Engineer: The target is a bacterial hydrogenase maturation protease: MILIIAYGNSLRRDDGAGLVLAEVLERVWKDRRLEVHLESVHQLTPELAETIAGEQVSAVVFVDTRVVDPGVDNLKVQTRPLPPPENPSASMGHHVSPEVLMAYARYLYHKTPPAWLVTAPGVDFDHGEGLSQVALHALSGVPDFLRSLPCDWPLGPSRE

The starting minibinder is: MSERLDAAQREELRKLLREAKARAREARKRRAESGGDVEEVERVLSFWKKLIETLREQLKERQ

Modelled complex:
């Protein structure tokens, strides 16, 4: 099963872009008859580590918005693998990130599924619903984004 | 996980333990006030209790 964890505030324009991107990915993988589960949250919380450590979880895909300057930055959906989980540190108690969640999953539950971060570009973070044209255009590129990856991604081994 | 902790590693885990205890106290307060989602609050409290227990075991075992 692919676990998708998407986070952002849909009432802050493009801060919801990752939530929309995750719904697109979920649809594509369900259409391919893959087992997928989507967790959409306003912000990451440490108890998600137990969900990550579920016996059925074969890969974790975190989905977020990337703040970009459209004049200089890449405006496409991007992905990177997460590094191997780190040992616990004092900062983990007051800061929750994908890396912290993977560290908790290993430390507390002894599970280390492969994990990825996928980001949509965002340029508008004012109050309100709806995505900017930059974010919407990036989302229209999801088929090309997936085509650029190994066919078994995210379930296959990292080839980096 | 059976290897001894050095002084810096021990201090990092002790700091995390103090934070986990503070977060557990916050969760207990939310539960007592009856103002939050009971299932959500119980999951939050369960997580911090698990972390506290694990950290105490590690600090004891890896002296």
């Amino acid at each position: 099963m692919i676990l998708i964890i998407a986070y952002g505030n849909s009432l802050r324009r493009d801060d919801g872009a990752g939530l929309v991107l995750a719904e697109v990915l979920e649809r594509v993988w369900k259409d391919r008859r893959l087992e997928v589960h989507l967790e959409s949250v306003h912000q990451l919380t440490p108890e998600l580590a137990e969900t990550i450590a579920g016996e059925q979880v074969s890969a974790v895909v975190f989905v977020d918005t990337r703040v970009v300057d459209p004049g200089v930055d890449n405006l496409k959906v991007q992905t990177r693998p997460l590094p191997p989980p780190e040992n616990p540190s004092a900062s983990m108690g007051h800061h929750v990130s994908p890396e912290v969640l993977m560290a908790y999953a290993r430390y507390l539950y002894h599970k280390t599924p492969p994990a990825w971060l996928v980001t949509a570009p965002g340029v508008d973070f004012d109050h309100g619903e709806g995505l900017s044209q930059v974010a919407l255009h990036a989302l229209s590129g999801v088929p090309d984004f997936l085509r650029s990856l190994p066919c078994d991604w995210p379930l296959g081994p990292s080839r980096e | 996980m059976s290897e001894r902790l050095d002084a810096a590693q021990r201090e990092e885990l002790r700091k995390l333990l103090r934070e986990a205890k503070a977060r557990a106290r916050e969760a207990r307060k939310r539960r007592a006030e009856s103002g939050g989602d009971v299932e959500e609050v119980e999951r939050v409290l369960s997580f911090w209790k698990k972390l506290i227990e694990t950290l105490r075991e590690q600090l004891k075992e890896r002296q």

Analyst: All structures and outcomes here are computed predictions, untested by experiment.

Engineer: Do M1F, V44I and L55I make a better or worse binder? Its Met1 has no steady contact, while on helix 2, Val44 grazes target Glu47 and Leu55 rests against target Tyr107.

Analyst: A better one, as predicted, so this candidate becomes the parent. The new side chains make much the same contacts, and binder Gln58 gains a hydrogen bond to Tyr107. Isoleucine may seat the helix better, but no single swap can take the credit.

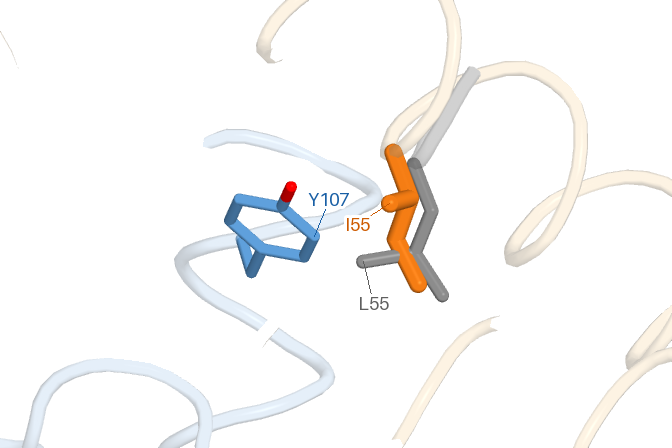
L55I beside target Tyr107, with the old side chain gray, the new one orange and the target blue. Throughout, dashed lines are the polar contacts of just the one model drawn; only those that persist from model to model count as bonds in the text.

Engineer: Evaluate R23E with I55V: better, worse or equivalent? Arg23, on helix 1, brushes target Gly93 and His94, and Ile55 meets target Tyr107.

Analyst: Far worse, by prediction. Glu23 has no steady contact, Val55 still meets Tyr107, and binder Leu16 slips from target Ser89 to Ala90. Either the charge reversal or valine's smaller surface could be responsible.

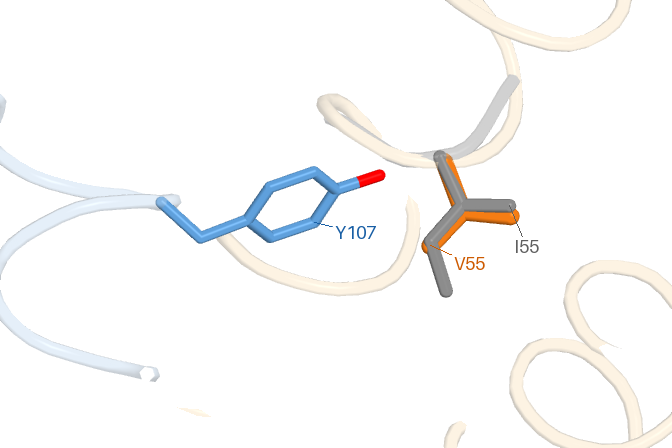
I55V beside target Tyr107.

Engineer: Characterise the effect of F47I with I55V. Binder Phe47 sits among target Pro46, Glu47, Tyr104 and Leu108, with Ile55 against target Tyr107.

Analyst: Strongly unfavourable for predicted binding. The candidate cannot be placed reliably, so its contacts are unknown. Isoleucine probably cannot fill the space of the broad aromatic ring, though Val55 may contribute.

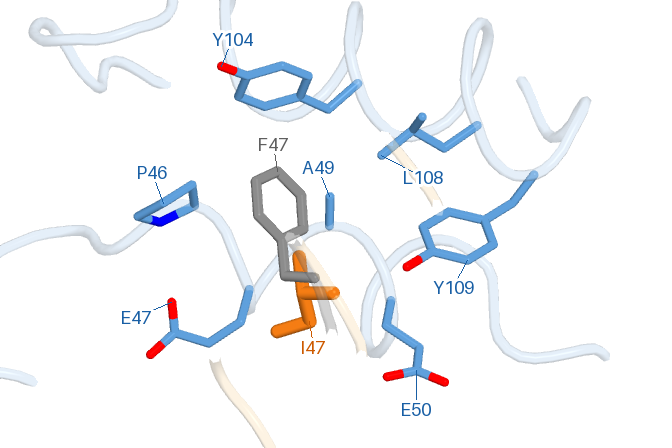
F47I laid onto the parent's pose, near target Pro46, Glu47, Tyr104 and Leu108.

Engineer: Do R43N and I55L compromise binding relative to the parent? Arg43 lightly touches target Glu47, and Ile55 lies against target Tyr107.

Analyst: Yes, predicted binding suffers. Asn43 and Leu55 keep those contacts, so the contacts don't explain it. Losing a positive charge near Glu47, or isoleucine's shape, might matter.

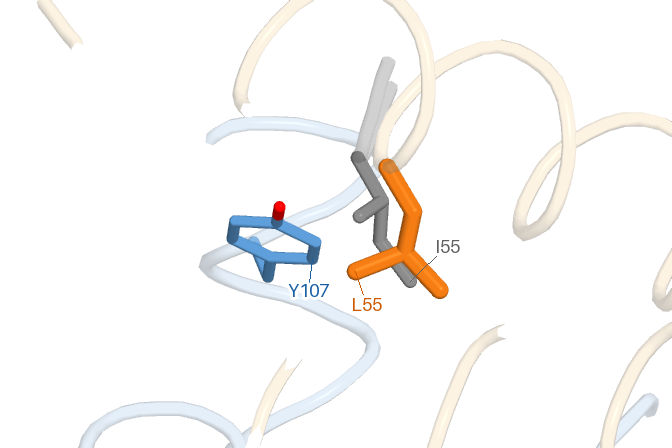
I55L beside target Tyr107.

Engineer: Should K15R and R23I go into affinity maturation? Lys15 leans on target Ala90, and Arg23 skims target Gly93 and His94.

Analyst: No, they are predicted to undermine binding severely. Arg15 keeps the Ala90 contact, while Ile23 only grazes Gly93. Both candidates lacking Arg23 fare badly, suggesting that its reach or charge matters, though neither isolates it.

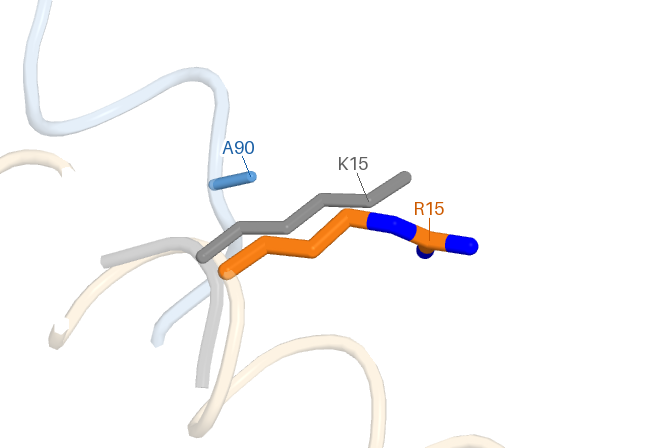
K15R beside target Ala90.

Engineer: Is the binder better or worse with E12Q and K50T? Glu12 hydrogen-bonds to the backbone of target Ala90, and Lys50 lies along target Leu108.

Analyst: Far worse in the prediction, with no dependable placement. Glutamine may accept that hydrogen bond less strongly, and threonine lacks lysine's reach and suits helices less well. Their effects cannot be separated.

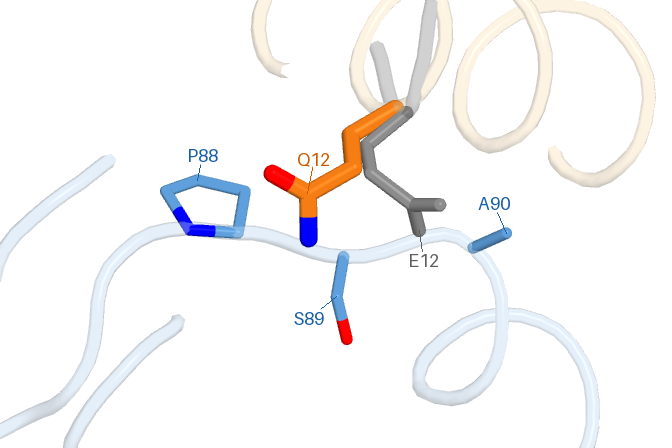
E12Q laid onto the parent's pose, near target Pro88, Ser89 and Ala90.

Engineer: Evaluate L13R with L16Q against the parent. Leu13 touches target Pro88, and Leu16 touches target Ser89 and Met92.

Analyst: A much worse predicted binder. Arg13 hydrogen-bonds to target Tyr107 but leaves Pro88, and Gln16 meets target Ser89 and Ala90 but leaves Met92. The new polar contact apparently cannot repay the lost hydrophobic packing.

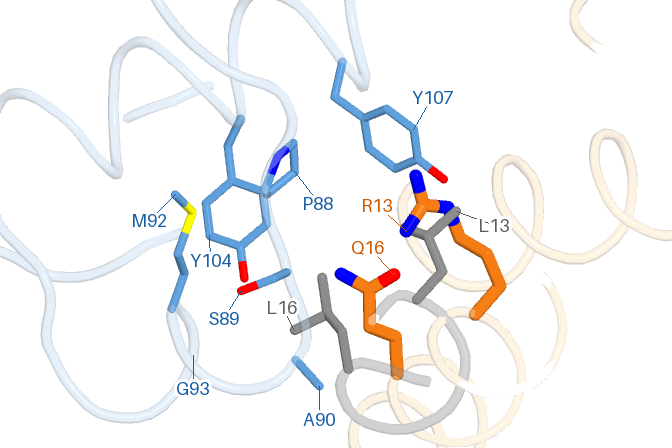
L16Q and L13R near target Pro88, Ser89, Ala90, Met92 and Tyr107.

Engineer: What effect do W48Y, T54L and Q58I have? Trp48 covers target Pro46, Thr54 meets target Tyr107 and Leu108, and Gln58 touches and hydrogen-bonds to that tyrosine.

Analyst: Very unfavourable for modelled binding, and the binder shifts. Tyr48 only brushes target Pro46 and Glu47, Leu54 keeps just Leu108, and Ile58 moves to target Pro88. Binder Arg43 and Phe47 gain target Glu50 and Tyr109 respectively, but helix 1 loses contacts with target Ser89 and Ala90. Losing the hold on Tyr107 may permit the shift.

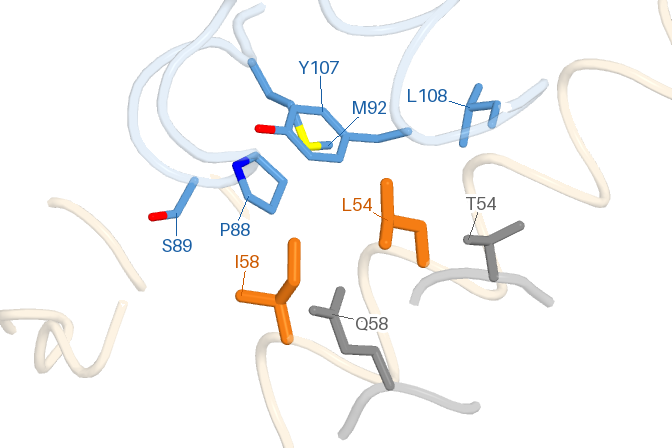
T54L and Q58I near target Pro88, Tyr107 and Leu108.

Engineer: Do G35E and E40Q compromise binding? Neither Gly35, in the binder's loop, nor Glu40, on helix 2, steadily touches the target.

Analyst: No, they are a predicted improvement, and this candidate becomes the parent. Glu35 makes no steady contact, but Gln40 hydrogen-bonds to target Glu47, and binder Arg43 settles against it too. A neutral amide plausibly relieves repulsion between acids while donating a hydrogen bond, although G35E may also help.

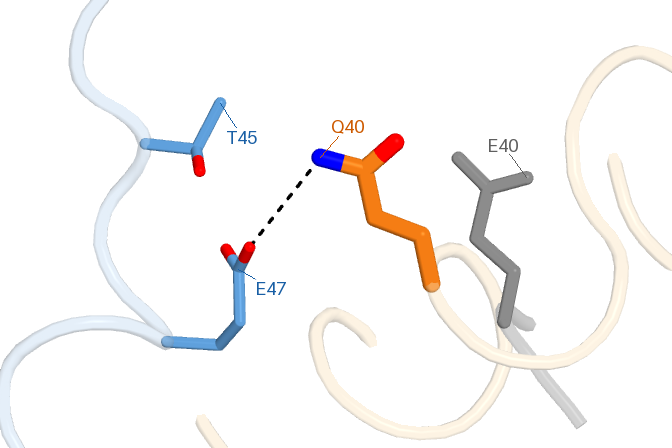
E40Q near target Thr45 and Glu47.

Engineer: Should I44N and F47Y go forward? Ile44 now rests on target Glu47, and Phe47 remains among target Pro46, Glu47, Tyr104 and Leu108.

Analyst: No, expected binding falls sharply, and no reliable arrangement emerges. Both swaps add polarity where nonpolar side chains fit, so burying an unpaired hydroxyl or amide may be the cost.

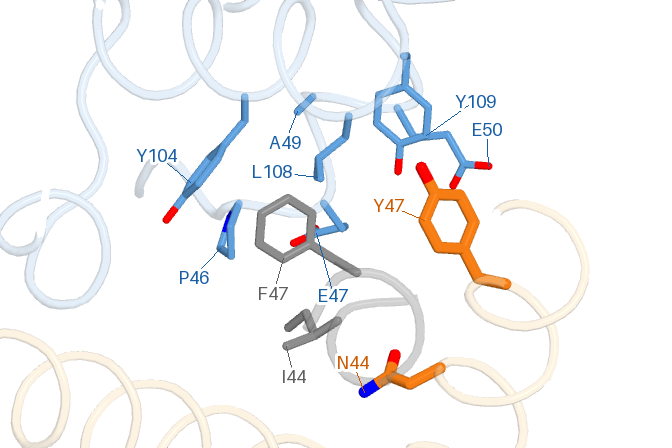
F47Y and I44N laid onto the parent's pose, near target Pro46, Glu47, Tyr104 and Leu108.

Engineer: Do L13F, F47R and K50N make it better or worse? Leu13 meets target Pro88, Phe47 occupies the same patch, and Lys50 spans target Leu108 and Tyr109.

Analyst: Much worse, as computed, and its position is uncertain. Arginine in a largely hydrophobic site is a plausible cause, but the bulkier Phe13 and shorter Asn50 could also hurt.

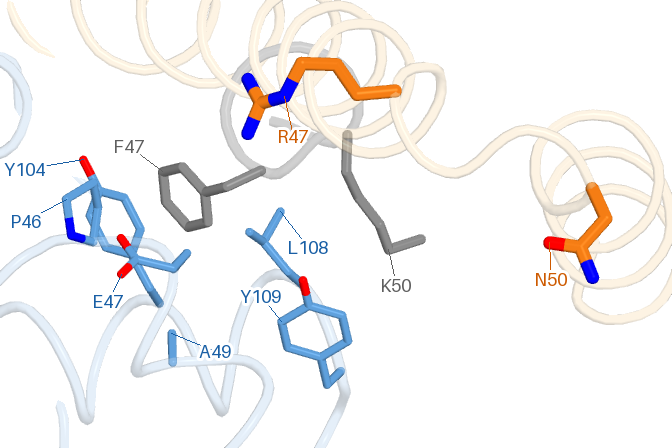
F47R and K50N laid onto the parent's pose, near target Pro46, Tyr104, Leu108 and Tyr109.

Engineer: Evaluate E19F with A22R: better, worse or equivalent? Glu19 touches and hydrogen-bonds to target His94, while binder Ala22 has no steady contact.

Analyst: Worse, by prediction. Phe19 lies against target Gly93 and His94 without the hydrogen bond, and Arg22 finds no steady partner. Binder Leu16 loses target Ser89 and Met92, and binder Arg23 loses the bond it makes to Gly93's backbone in this parent. The ring may unsettle helix 1.

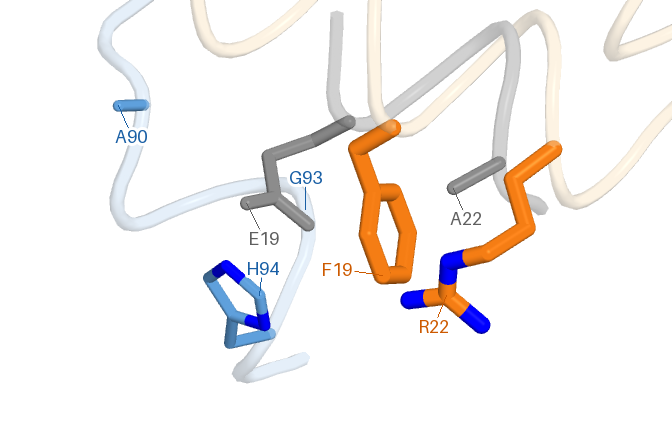
E19F and A22R near target Ala90, Gly93 and His94.

Engineer: Characterise K15Q, T54Q and Q58D. Lys15 touches target Ala90, Thr54 meets target Tyr107 and Leu108, and Gln58 hydrogen-bonds to that tyrosine.

Analyst: Neutral: predicted binding is about the same, so the parent stays. All those contacts persist, and binder Glu12 adds one with target Ser89. Aspartate can accept a hydrogen bond as glutamine does, which may explain its tolerance.

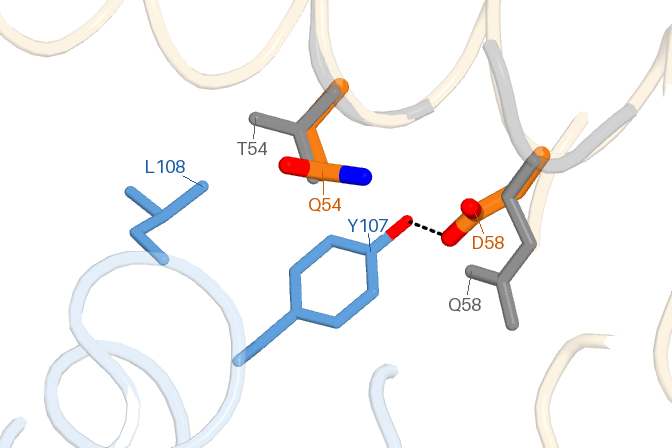
T54Q and Q58D beside target Tyr107 and Leu108.

Engineer: Do L13F, E26A and T54Q compromise binding? Leu13 sits on target Pro88, Glu26 has no steady contact, and Thr54 touches target Tyr107 and Leu108.

Analyst: Yes, heavily in the prediction, leaving no trustworthy placement. Since Gln54 is tolerated in the previous candidate, suspicion falls on crowding by Phe13, though an indirect effect of E26A is possible.

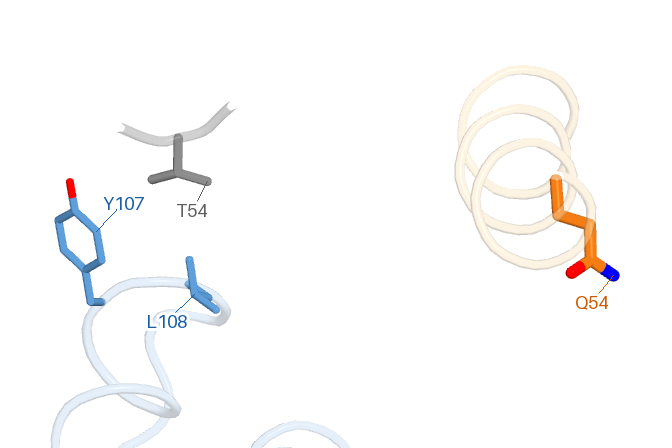
T54Q laid onto the parent's pose, beside target Tyr107 and Leu108.

Engineer: Should A8Q and W48Y go into affinity maturation? Ala8 has no lasting contact, and Trp48 rests on target Pro46.

Analyst: Optional; predicted binding seems unaffected, and the parent stays. Gln8 finds no steady partner, and Tyr48 keeps Pro46, so either aromatic ring appears adequate. That points toward T54L or Q58I in the earlier shifted candidate, although its parent differs.

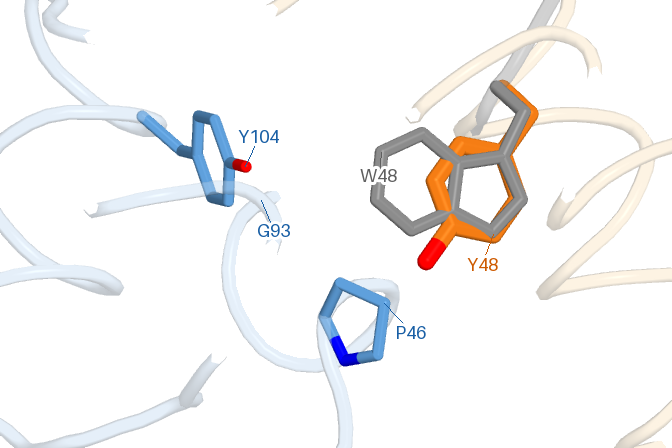
W48Y near target Pro46, Gly93 and Tyr104.

Engineer: Do K15Q and Q58D alone make a better or worse binder? Lys15 contacts target Ala90, and Gln58 touches and hydrogen-bonds to target Tyr107.

Analyst: Neither; it is predicted to stay comparable, and the parent is retained. Those contacts survive, and binder Glu12 again gains target Ser89. The similar result with and without T54Q suggests that swap matters little here.

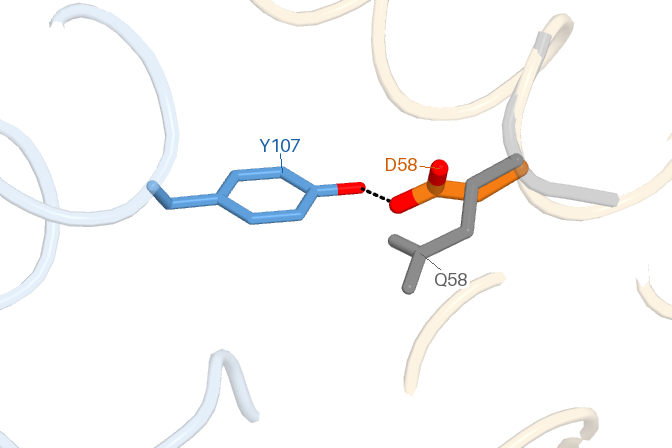
Q58D beside target Tyr107.

Engineer: Which design is best overall?

Analyst: The one carrying M1F, G35E, E40Q, V44I and L55I, predicted to bind better than the start and with a confidently modelled interface: FSERLDAAQREELRKLLREAKARAREARKRRAESEGDVEQVERILSFWKKLIETIREQLKERQ

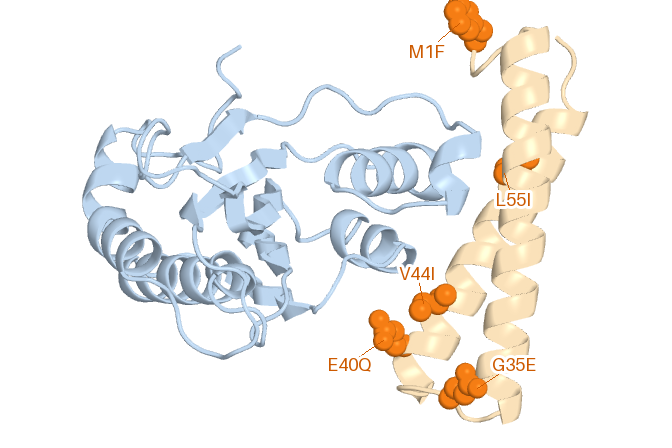
The final complex, with the target pale blue, the binder pale orange and side chains that differ from the start as orange spheres.

Engineer: What does this target want from a binder?

Analyst: The predictions favour a hydrophobic face on helix 2: Phe47, Leu51 and Ile55 across the target's Pro46, Tyr104, Tyr107 and Leu108, supported by an aromatic ring at binder position 48 and the long Lys50. Around target Glu47, they favour the binder's neutral Gln40, positive Arg43 and nonpolar Ile44.

On helix 1, they favour Leu13 and Leu16 against target Pro88, Ser89 and Met92, with Glu12, Glu19 and Arg23 hydrogen-bonding to target Ala90, His94 and Gly93 respectively. Binder positions 15, 54 and 58 tolerate polar replacements that preserve their contacts.

They disfavour replacing the binder's Phe47, Leu13 or Arg23, making its hydrophobic contacts polar, shrinking Ile55 to valine, or trading hydrogen-bonding side chains for hydrophobic ones. Every candidate combines swaps, so these preferences at individual positions remain inferences.